The target was a bacterial four helix bundle protein.

Target sequence: MSRRGFKDLIAWQKAKDLAVKIYRITGNGALSKDFGMRDQLCRSAVSIASNLAEGDERDTDKDAVRFFFIAKGSLAELRTQLLICCEVRLLNQSDYEHFEADCATLAKIIGSLIKFRQKAGRDGRRESSRDREQA

Starting minibinder sequence: GRPPTREQYDEFVELLVRAIDVADRASGADADEEEAFIGIMLYAPSNQEMINAHRRELRELAGR

Predicted complex (target, then binder):
Amino acid sequence: MSRRGFKDLIAWQKAKDLAVKIYRITGNGALSKDFGMRDQLCRSAVSIASNLAEGDERDTDKDAVRFFFIAKGSLAELRTQLLICCEVRLLNQSDYEHFEADCATLAKIIGSLIKFRQKAGRDGRRESSRDREQA
Amino acid sequence: GRPPTREQYDEFVELLVRAIDVADRASGADADEEEAFIGIMLYAPSNQEMINAHRRELRELAGR
């Protein structure tokens, strides 16, 4: 019944699509000739999807969140690299804006996923939202 | 049922992001309820009937 494998996770789907787009843009034009930046962009993009998949496969919400934070870090790295590419004219403004919009969307979804899993990893009697401690 | 079209998926994701933004501005018990609802929506609906139902709910949450 459950279709909750990592491939159903919207963050993973968006991260995978973003990585494919990064491979395509770096395979053409000016970026295809800048091997260092091409390598960095592709590694950062793949790392997002990979860490989301690994986190979703972990047995506990606490472990899952660790991997989701790594994905969030890789996304920040990618956003930085894309901005640099645009400023040095390896990526035109229009393509940069498109990628940045995709990254911003993904960042919000990963953030929500982290919040959801952090809440799920705490005591299940949280309907009141107050702290509950073992006294 | 049939899998969602790309257009249905893209609109769902746009609504989800708007709903997340609304939930991020909320505080207290309202934020917890909205985050729990959004958490269910972080997994993609598998068919067109499900995505259409979830889009209506997300549109209500995002609706300002």

Every structure and every effect reported here rests on computer prediction, not on measurement.

## Mutant 1

Tyr9Gly + Val13Leu + Gly39Trp was evaluated against the starting design, the first reference, and the prediction was strongly unfavorable. Binder Tyr9 had lain against target Gln13 and hydrogen-bonded to it, while Val13 grazed target Ile10, Lys14, Thr105 and Ile109, and Gly39 just reached target Phe116. The mutant could not be placed reliably, and no single change could be blamed.

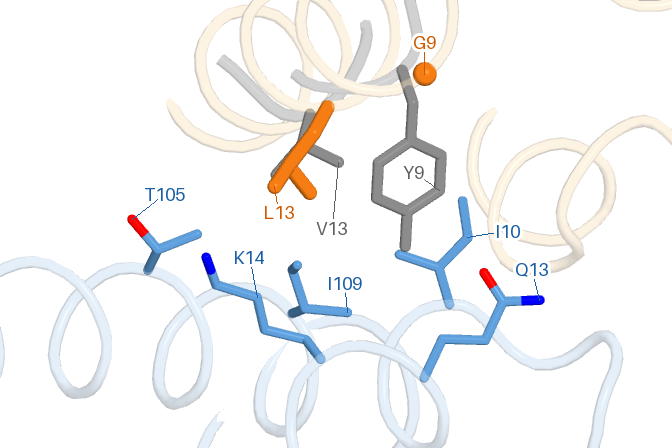
Val13Leu and Tyr9Gly with target Ile10, Gln13, Lys14, Thr105 and Ile109, old side chains in gray, new ones in orange and target residues in blue. Here and below, any dashes link polar atoms that lie close in one sampled model; the text counts only contacts that most of the models share.

## Mutant 2

Predicted binding after Val17Asp was much weaker. The valine, on the binder's first helix, had rested on target Lys108 and Ile109, and with aspartate no dependable binding mode emerged. Burying a carboxylate against isoleucine probably cost more than the nearby lysine could repay.

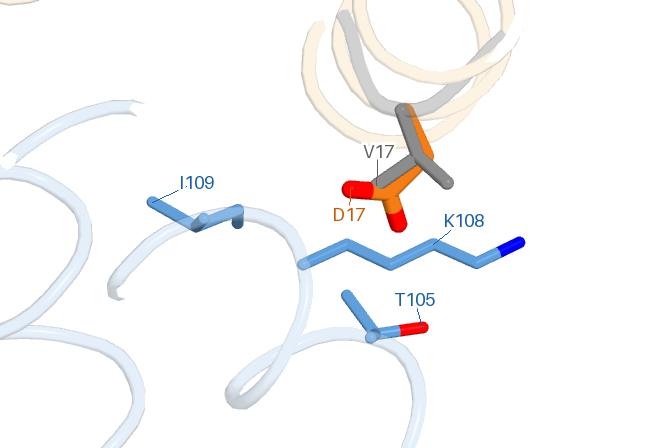
Val17Asp, laid onto the reference pose, with target Thr105, Lys108 and Ile109.

## Mutant 3

In silico, Tyr9Glu lowered affinity sharply. Glutamate kept neither the hydrogen bond nor the packing with target Gln13. Farther away, binder Val17 came off target Ile109 and binder Tyr43 off target Arg4, suggesting that the ring at position 9 helped seat the whole binder.

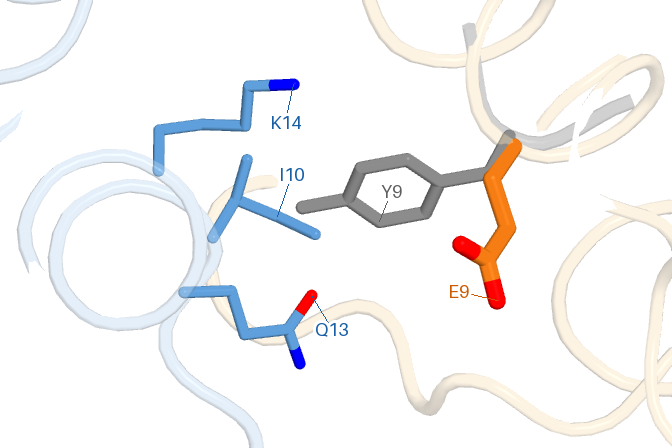
Tyr9Glu with target Ile10, Gln13 and Lys14.

## Mutant 4

Ile20Trp seemed, in the prediction, to hurt binding. The isoleucine in the first helix had packed against target Ile109 and Ser112, whereas the indole lay across Gly111, Ser112 and Lys115. Binder Glu35 gained packing and a salt bridge with target Lys115, but this apparently did not offset the lost hydrophobic contact with Ile109.

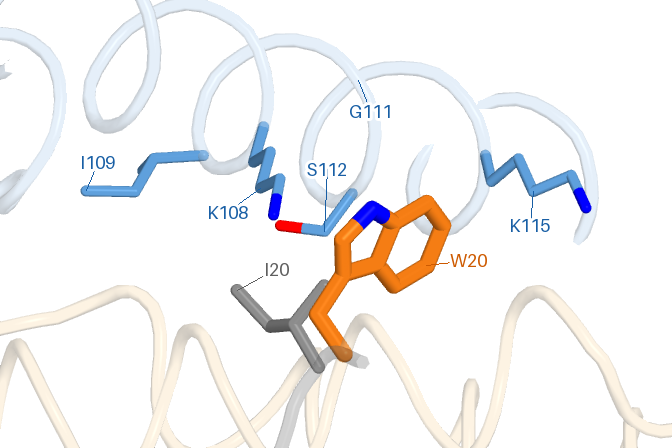
Ile20Trp with target Ile109, Gly111, Ser112 and Lys115.

## Mutant 5

The Leu42Phe mutant was predicted to bind less tightly than the reference. Leu42, on the binder's second helix, had made a main-chain hydrogen bond with target Ile10 and nestled against Ser112, Leu113 and Phe116. Phenylalanine kept all of this and added target Ile109, so the contacts did not explain the loss.

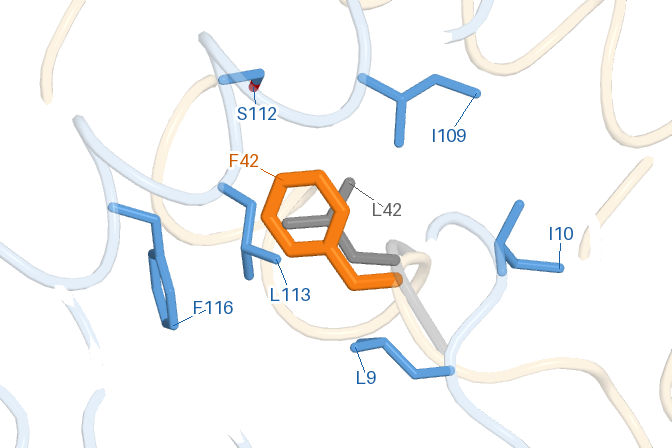
Leu42Phe with target Ile10, Ile109, Ser112, Leu113 and Phe116.

## Mutant 6

For Gly39Phe, computed affinity declined steeply. Glycine had only skimmed target Phe116, and the new ring packed against it. That looked like a gain, but the binder's second helix may have needed the absence of a side chain here to approach the target properly.

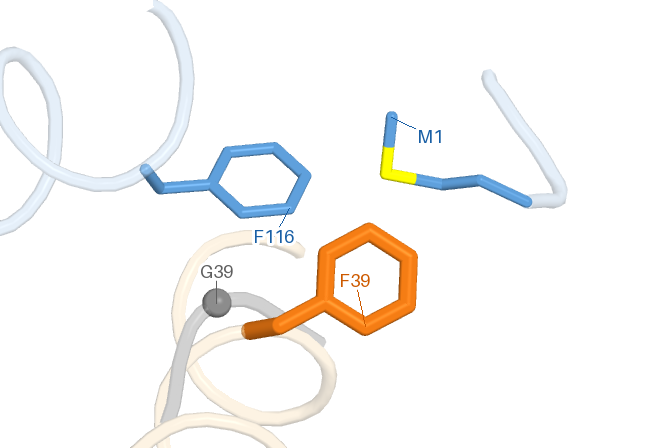
Gly39Phe with target Met1 and Phe116.

## Mutant 7

Tyr43Arg received a favorable prediction, and this mutant became the reference. The tyrosine, in a binder loop, had lain against target Arg4, Asp8 and Leu9 and hydrogen-bonded to Asp56. Arginine ran along target Arg3, Asp8 and Leu9, hydrogen-bonded to the Gly5 backbone and formed a salt bridge with Asp56. These polar gains presumably outweighed the nearby positive charges of target Arg3 and Arg117.

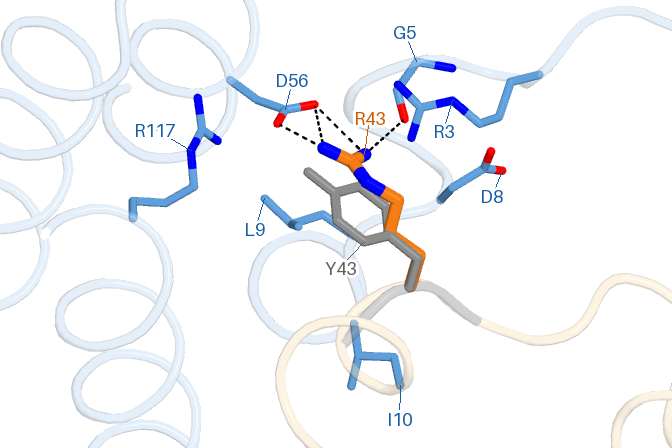
Tyr43Arg with target Arg3, Gly5, Asp8, Leu9, Asp56 and Arg117.

## Mutant 8

After Asp24Asn + Leu42Phe + Met50Asn, modelled binding was far weaker. Asparagine at 24 reduced a salt bridge with target Lys115 to a hydrogen bond, and phenylalanine at 42 added target Ile109 and Phe116 to its partners. Position 50, on the third helix, stayed off the interface, while binder Val13 settled against target Lys14. Leu42Phe had already hurt alone, and the lost charge pair may have compounded it.

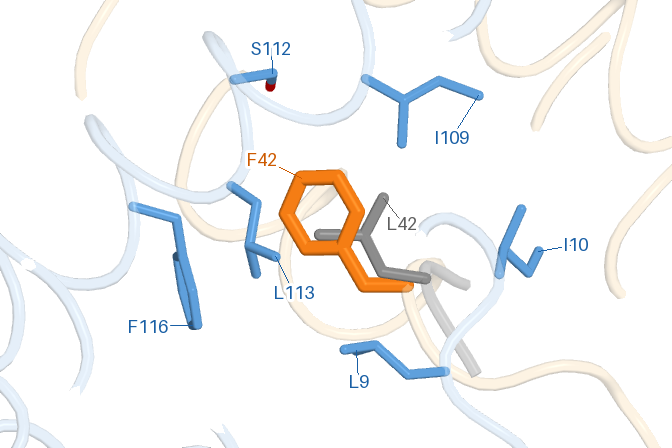
Leu42Phe with target Leu9, Ile10, Ile109, Ser112, Leu113 and Phe116.

## Mutant 9

Gly39Lys was expected, in silico, to lower affinity. Lysine lost glycine's light contact with target Phe116 and found no lasting partner, although binder Ile38 now leaned on that ring. With both an aromatic and a flexible charged residue disfavored, limited room at position 39 seemed the likeliest explanation.

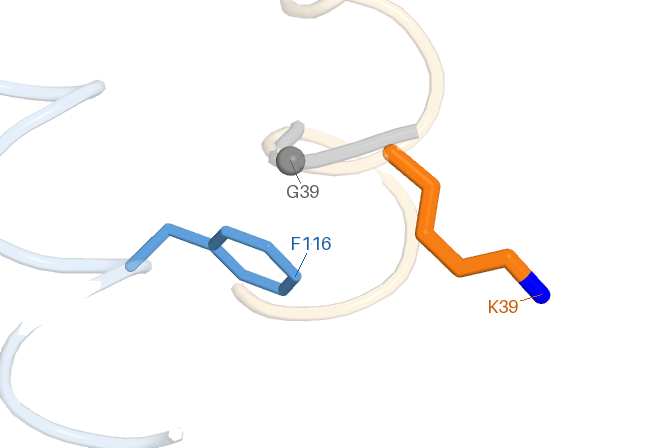
Gly39Lys with target Phe116.

## Mutant 10

Val13Tyr appeared to hurt predicted binding. Tyrosine pressed against target Ile10, Lys14, Thr105 and Ile109, which valine had merely brushed. However, binder Val17, a helical turn away, shifted from target Ile109 to Thr105, so the larger ring probably displaced a more useful contact.

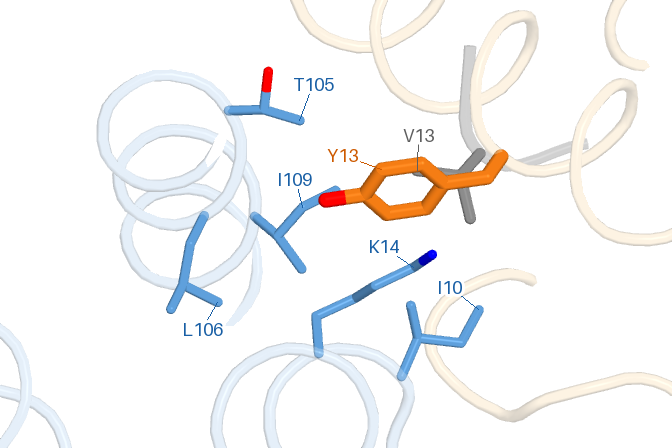
Val13Tyr with target Ile10, Lys14, Thr105 and Ile109.

## Mutant 11

The complex with Phe12His was predicted to be tighter than the reference, and the change was carried forward. Phenylalanine, on the first helix, had packed against target Ile10, which histidine hardly reached. Elsewhere, binder Glu35 gained a salt bridge with target Lys115. A smaller, more polar ring may have suited this spot, but the local contacts did not account for the gain.

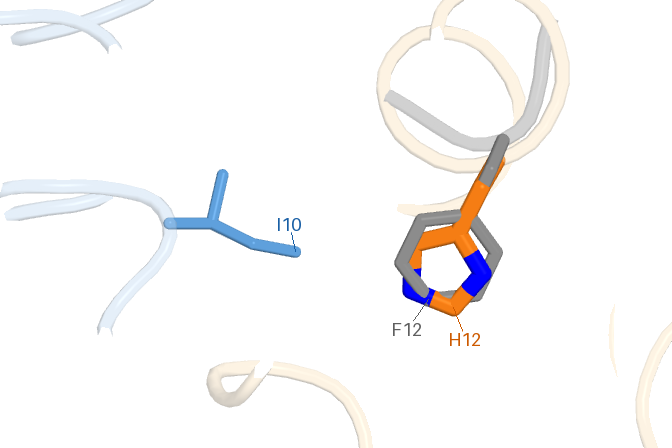
Phe12His with target Ile10.

## Mutant 12

For Ala31Lys + Glu34Met + Met41Ala, computed affinity improved, and all three second-helix changes joined the reference. Position 31, previously out of contact, now put a positive charge near target Lys115. Position 34 stayed clear of the target, and position 41 still grazed target Ile10. Binder Leu16 gained packing on target Ile109, while the Glu35 salt bridge disappeared. The new hydrophobic contact may have outweighed the poorer electrostatics, but no single change could be credited.

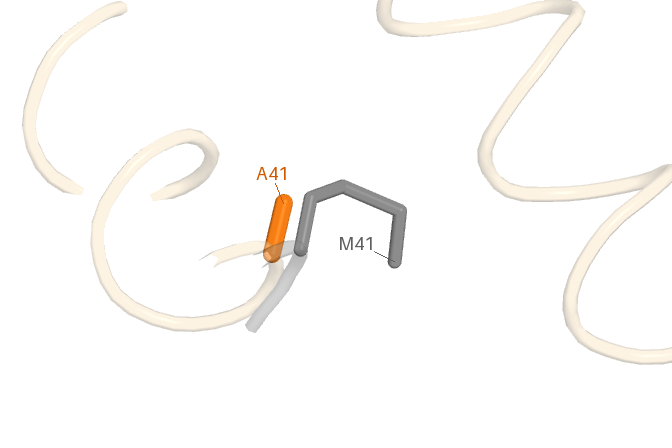
Met41Ala, with no target residue close enough to be drawn.

## Mutant 13

The computed call on Leu16Phe + Asp21Leu + Leu42Tyr was strongly unfavorable. Phenylalanine at 16 reached target Ile10 as well as Ile109, and leucine at 21 still touched target Lys108 but gave up the salt bridge. Tyrosine at 42 kept the main-chain bond and target Leu113, exchanging Ser112 for Leu9 and Phe116. Among the knock-on shifts, binder Ile20 left target Ile109 and binder Arg43 left target Leu9. Both crowding and the lost charge pair could have contributed.

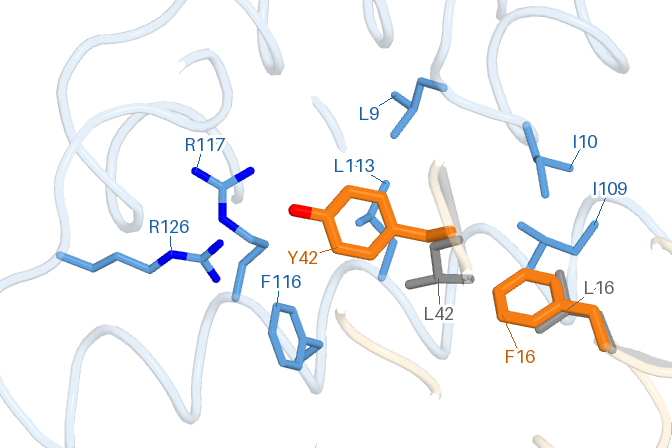
Leu42Tyr and Leu16Phe with target Leu9, Ile10, Ile109, Leu113 and Phe116.

## Mutant 14

Predicted binding after His12Tyr + Val17Tyr + Ala41Val was weaker. Tyrosine at 12 restored packing on target Ile10, which valine at 41, like alanine, only skimmed. Tyrosine at 17 lay on target Thr105 and Lys108 instead of Ile109. Binder Tyr9, Val13 and Ile20 gained packing without rescuing the mutant. Leaving Ile109 was a plausible cost, though the changes were not separated.

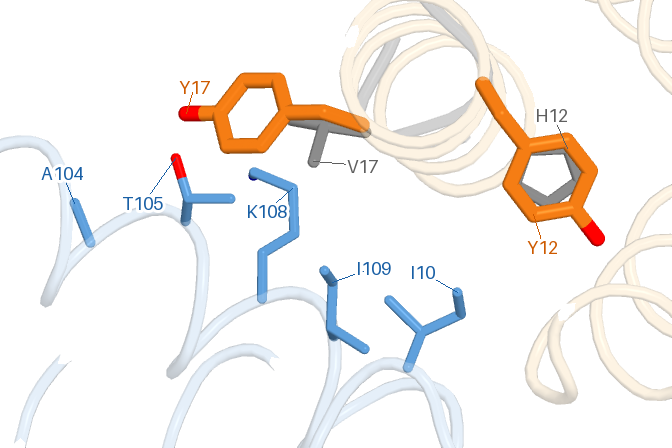
Val17Tyr and His12Tyr with target Ile10, Thr105, Lys108 and Ile109.

## Mutant 15

In silico, Val13Phe + Leu16Met + Ile38Gln lowered affinity greatly. In the reference, binder Leu16 had rested on target Ile109, Val13 had brushed that residue and its surroundings, and Ile38 had just reached target Ser112. The mutant gave no trustworthy arrangement to inspect. An aromatic ring at 13 was one suspect, given Val13Tyr.

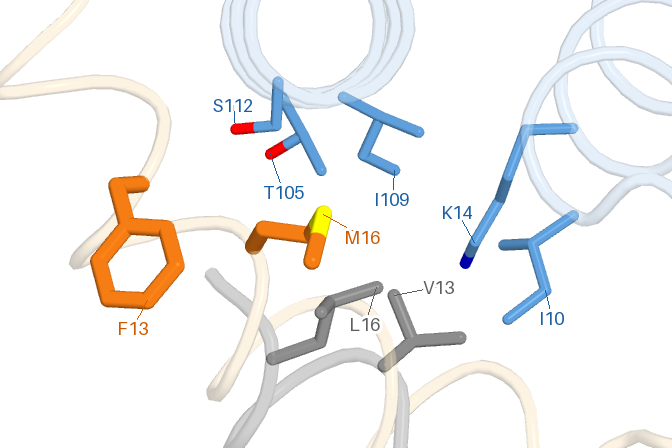
Leu16Met and Val13Phe with target Ile10, Lys14, Thr105, Ile109 and Ser112.

## Mutant 16

Ala41Trp seemed to hurt modelled binding. For all its size, tryptophan made only the same glancing contact with target Ile10 as alanine. Binder Ile20 picked up target Lys108, but binder Leu16 lost target Ile109, suggesting that bulk at 41 disturbed the seating of the first helix.

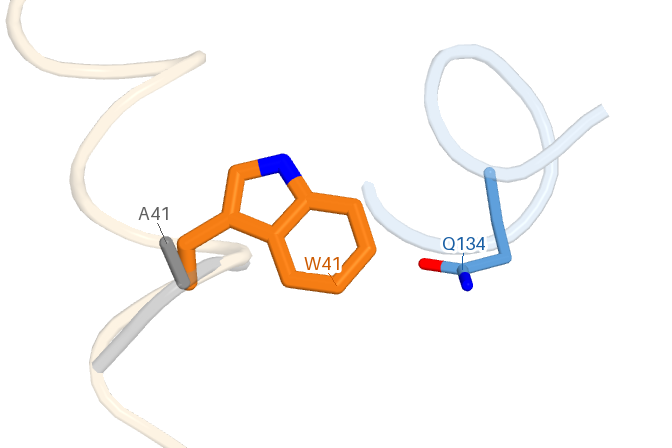
Ala41Trp with target Gln134.

## Mutant 17

The Ala29Pro + Glu35Asp + Ser46Pro mutant was predicted to bind about as tightly as the reference, which was retained. Position 29 remained off the interface, and the shorter acid at 35 lost a faint contact with target Lys115 while still brushing Phe116. Proline at loop position 46 grazed target Arg4, as serine had. These sites apparently contributed little.

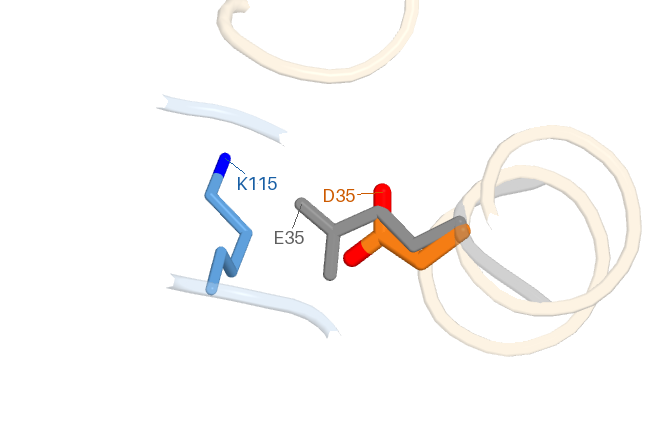
Glu35Asp with target Lys115.

## Mutant 18

For Glu35Asp + Ala36Asp + Ser46Pro, computed affinity held roughly steady, and the changes were not kept. Position 35 stayed in light contact with target Lys115 and Phe116, and position 46 drifted from target Arg4. Aspartate at 36 replaced a marginal contact with target Phe116 by a salt bridge to Lys119, perhaps too exposed to water to add much.

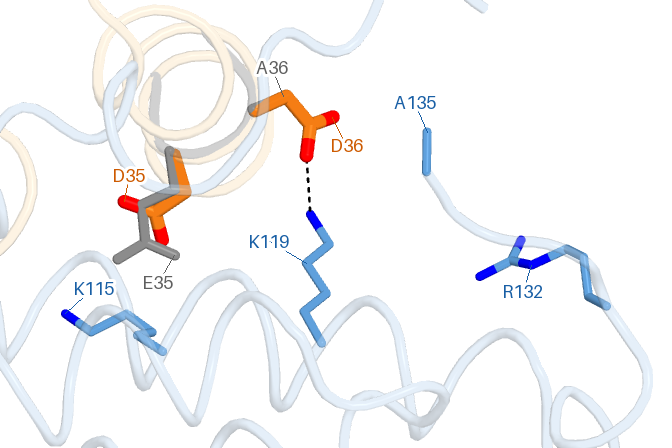
Glu35Asp and Ala36Asp with target Lys115, Lys119, Arg132 and Ala135.

## The final design

The best design was mutant 12, which differed from the start by Phe12His + Ala31Lys + Glu34Met + Met41Ala + Tyr43Arg. It ranked far above the starting design in predicted binding, and its interface was modelled with confidence.

Final sequence: GRPPTREQYDEHVELLVRAIDVADRASGADKDEMEAFIGIALRAPSNQEMINAHRRELRELAGR

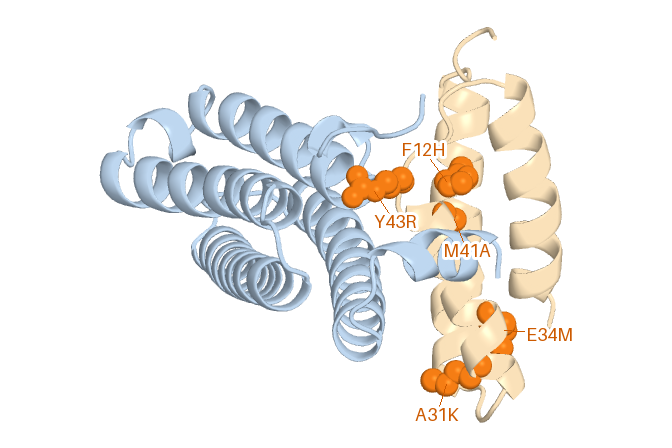
The whole final complex, with the target pale blue, the binder pale orange and the side chains that differ from the start as orange spheres.

## What this target wanted

Along the binder's first helix, the predictions favored tyrosine at 9 against target Gln13 and aliphatic residues at 16, 17 and 20 around target Ile109. Aspartates at 21 and 24 paired with target Lys108 and Lys115, although neither was changed alone. Farther along, the preference was for leucine at 42 against target Ser112 and Leu113, and for arginine at 43 reaching target Asp56. Main-chain hydrogen bonds tied binder Leu42 and Ala44 to target Ile10 and Asp8, respectively.

Beside these anchors, the predictions favored modest size: histidine at 12, valine at 13, glycine at 39 and alanine at 41. They disfavored acids at 9 and 17, lysine at 39, and large aromatic rings at 13, 20, 39, 41 and 42. Extra contacts alone were a poor guide, particularly when they came at the expense of packing on target Ile109.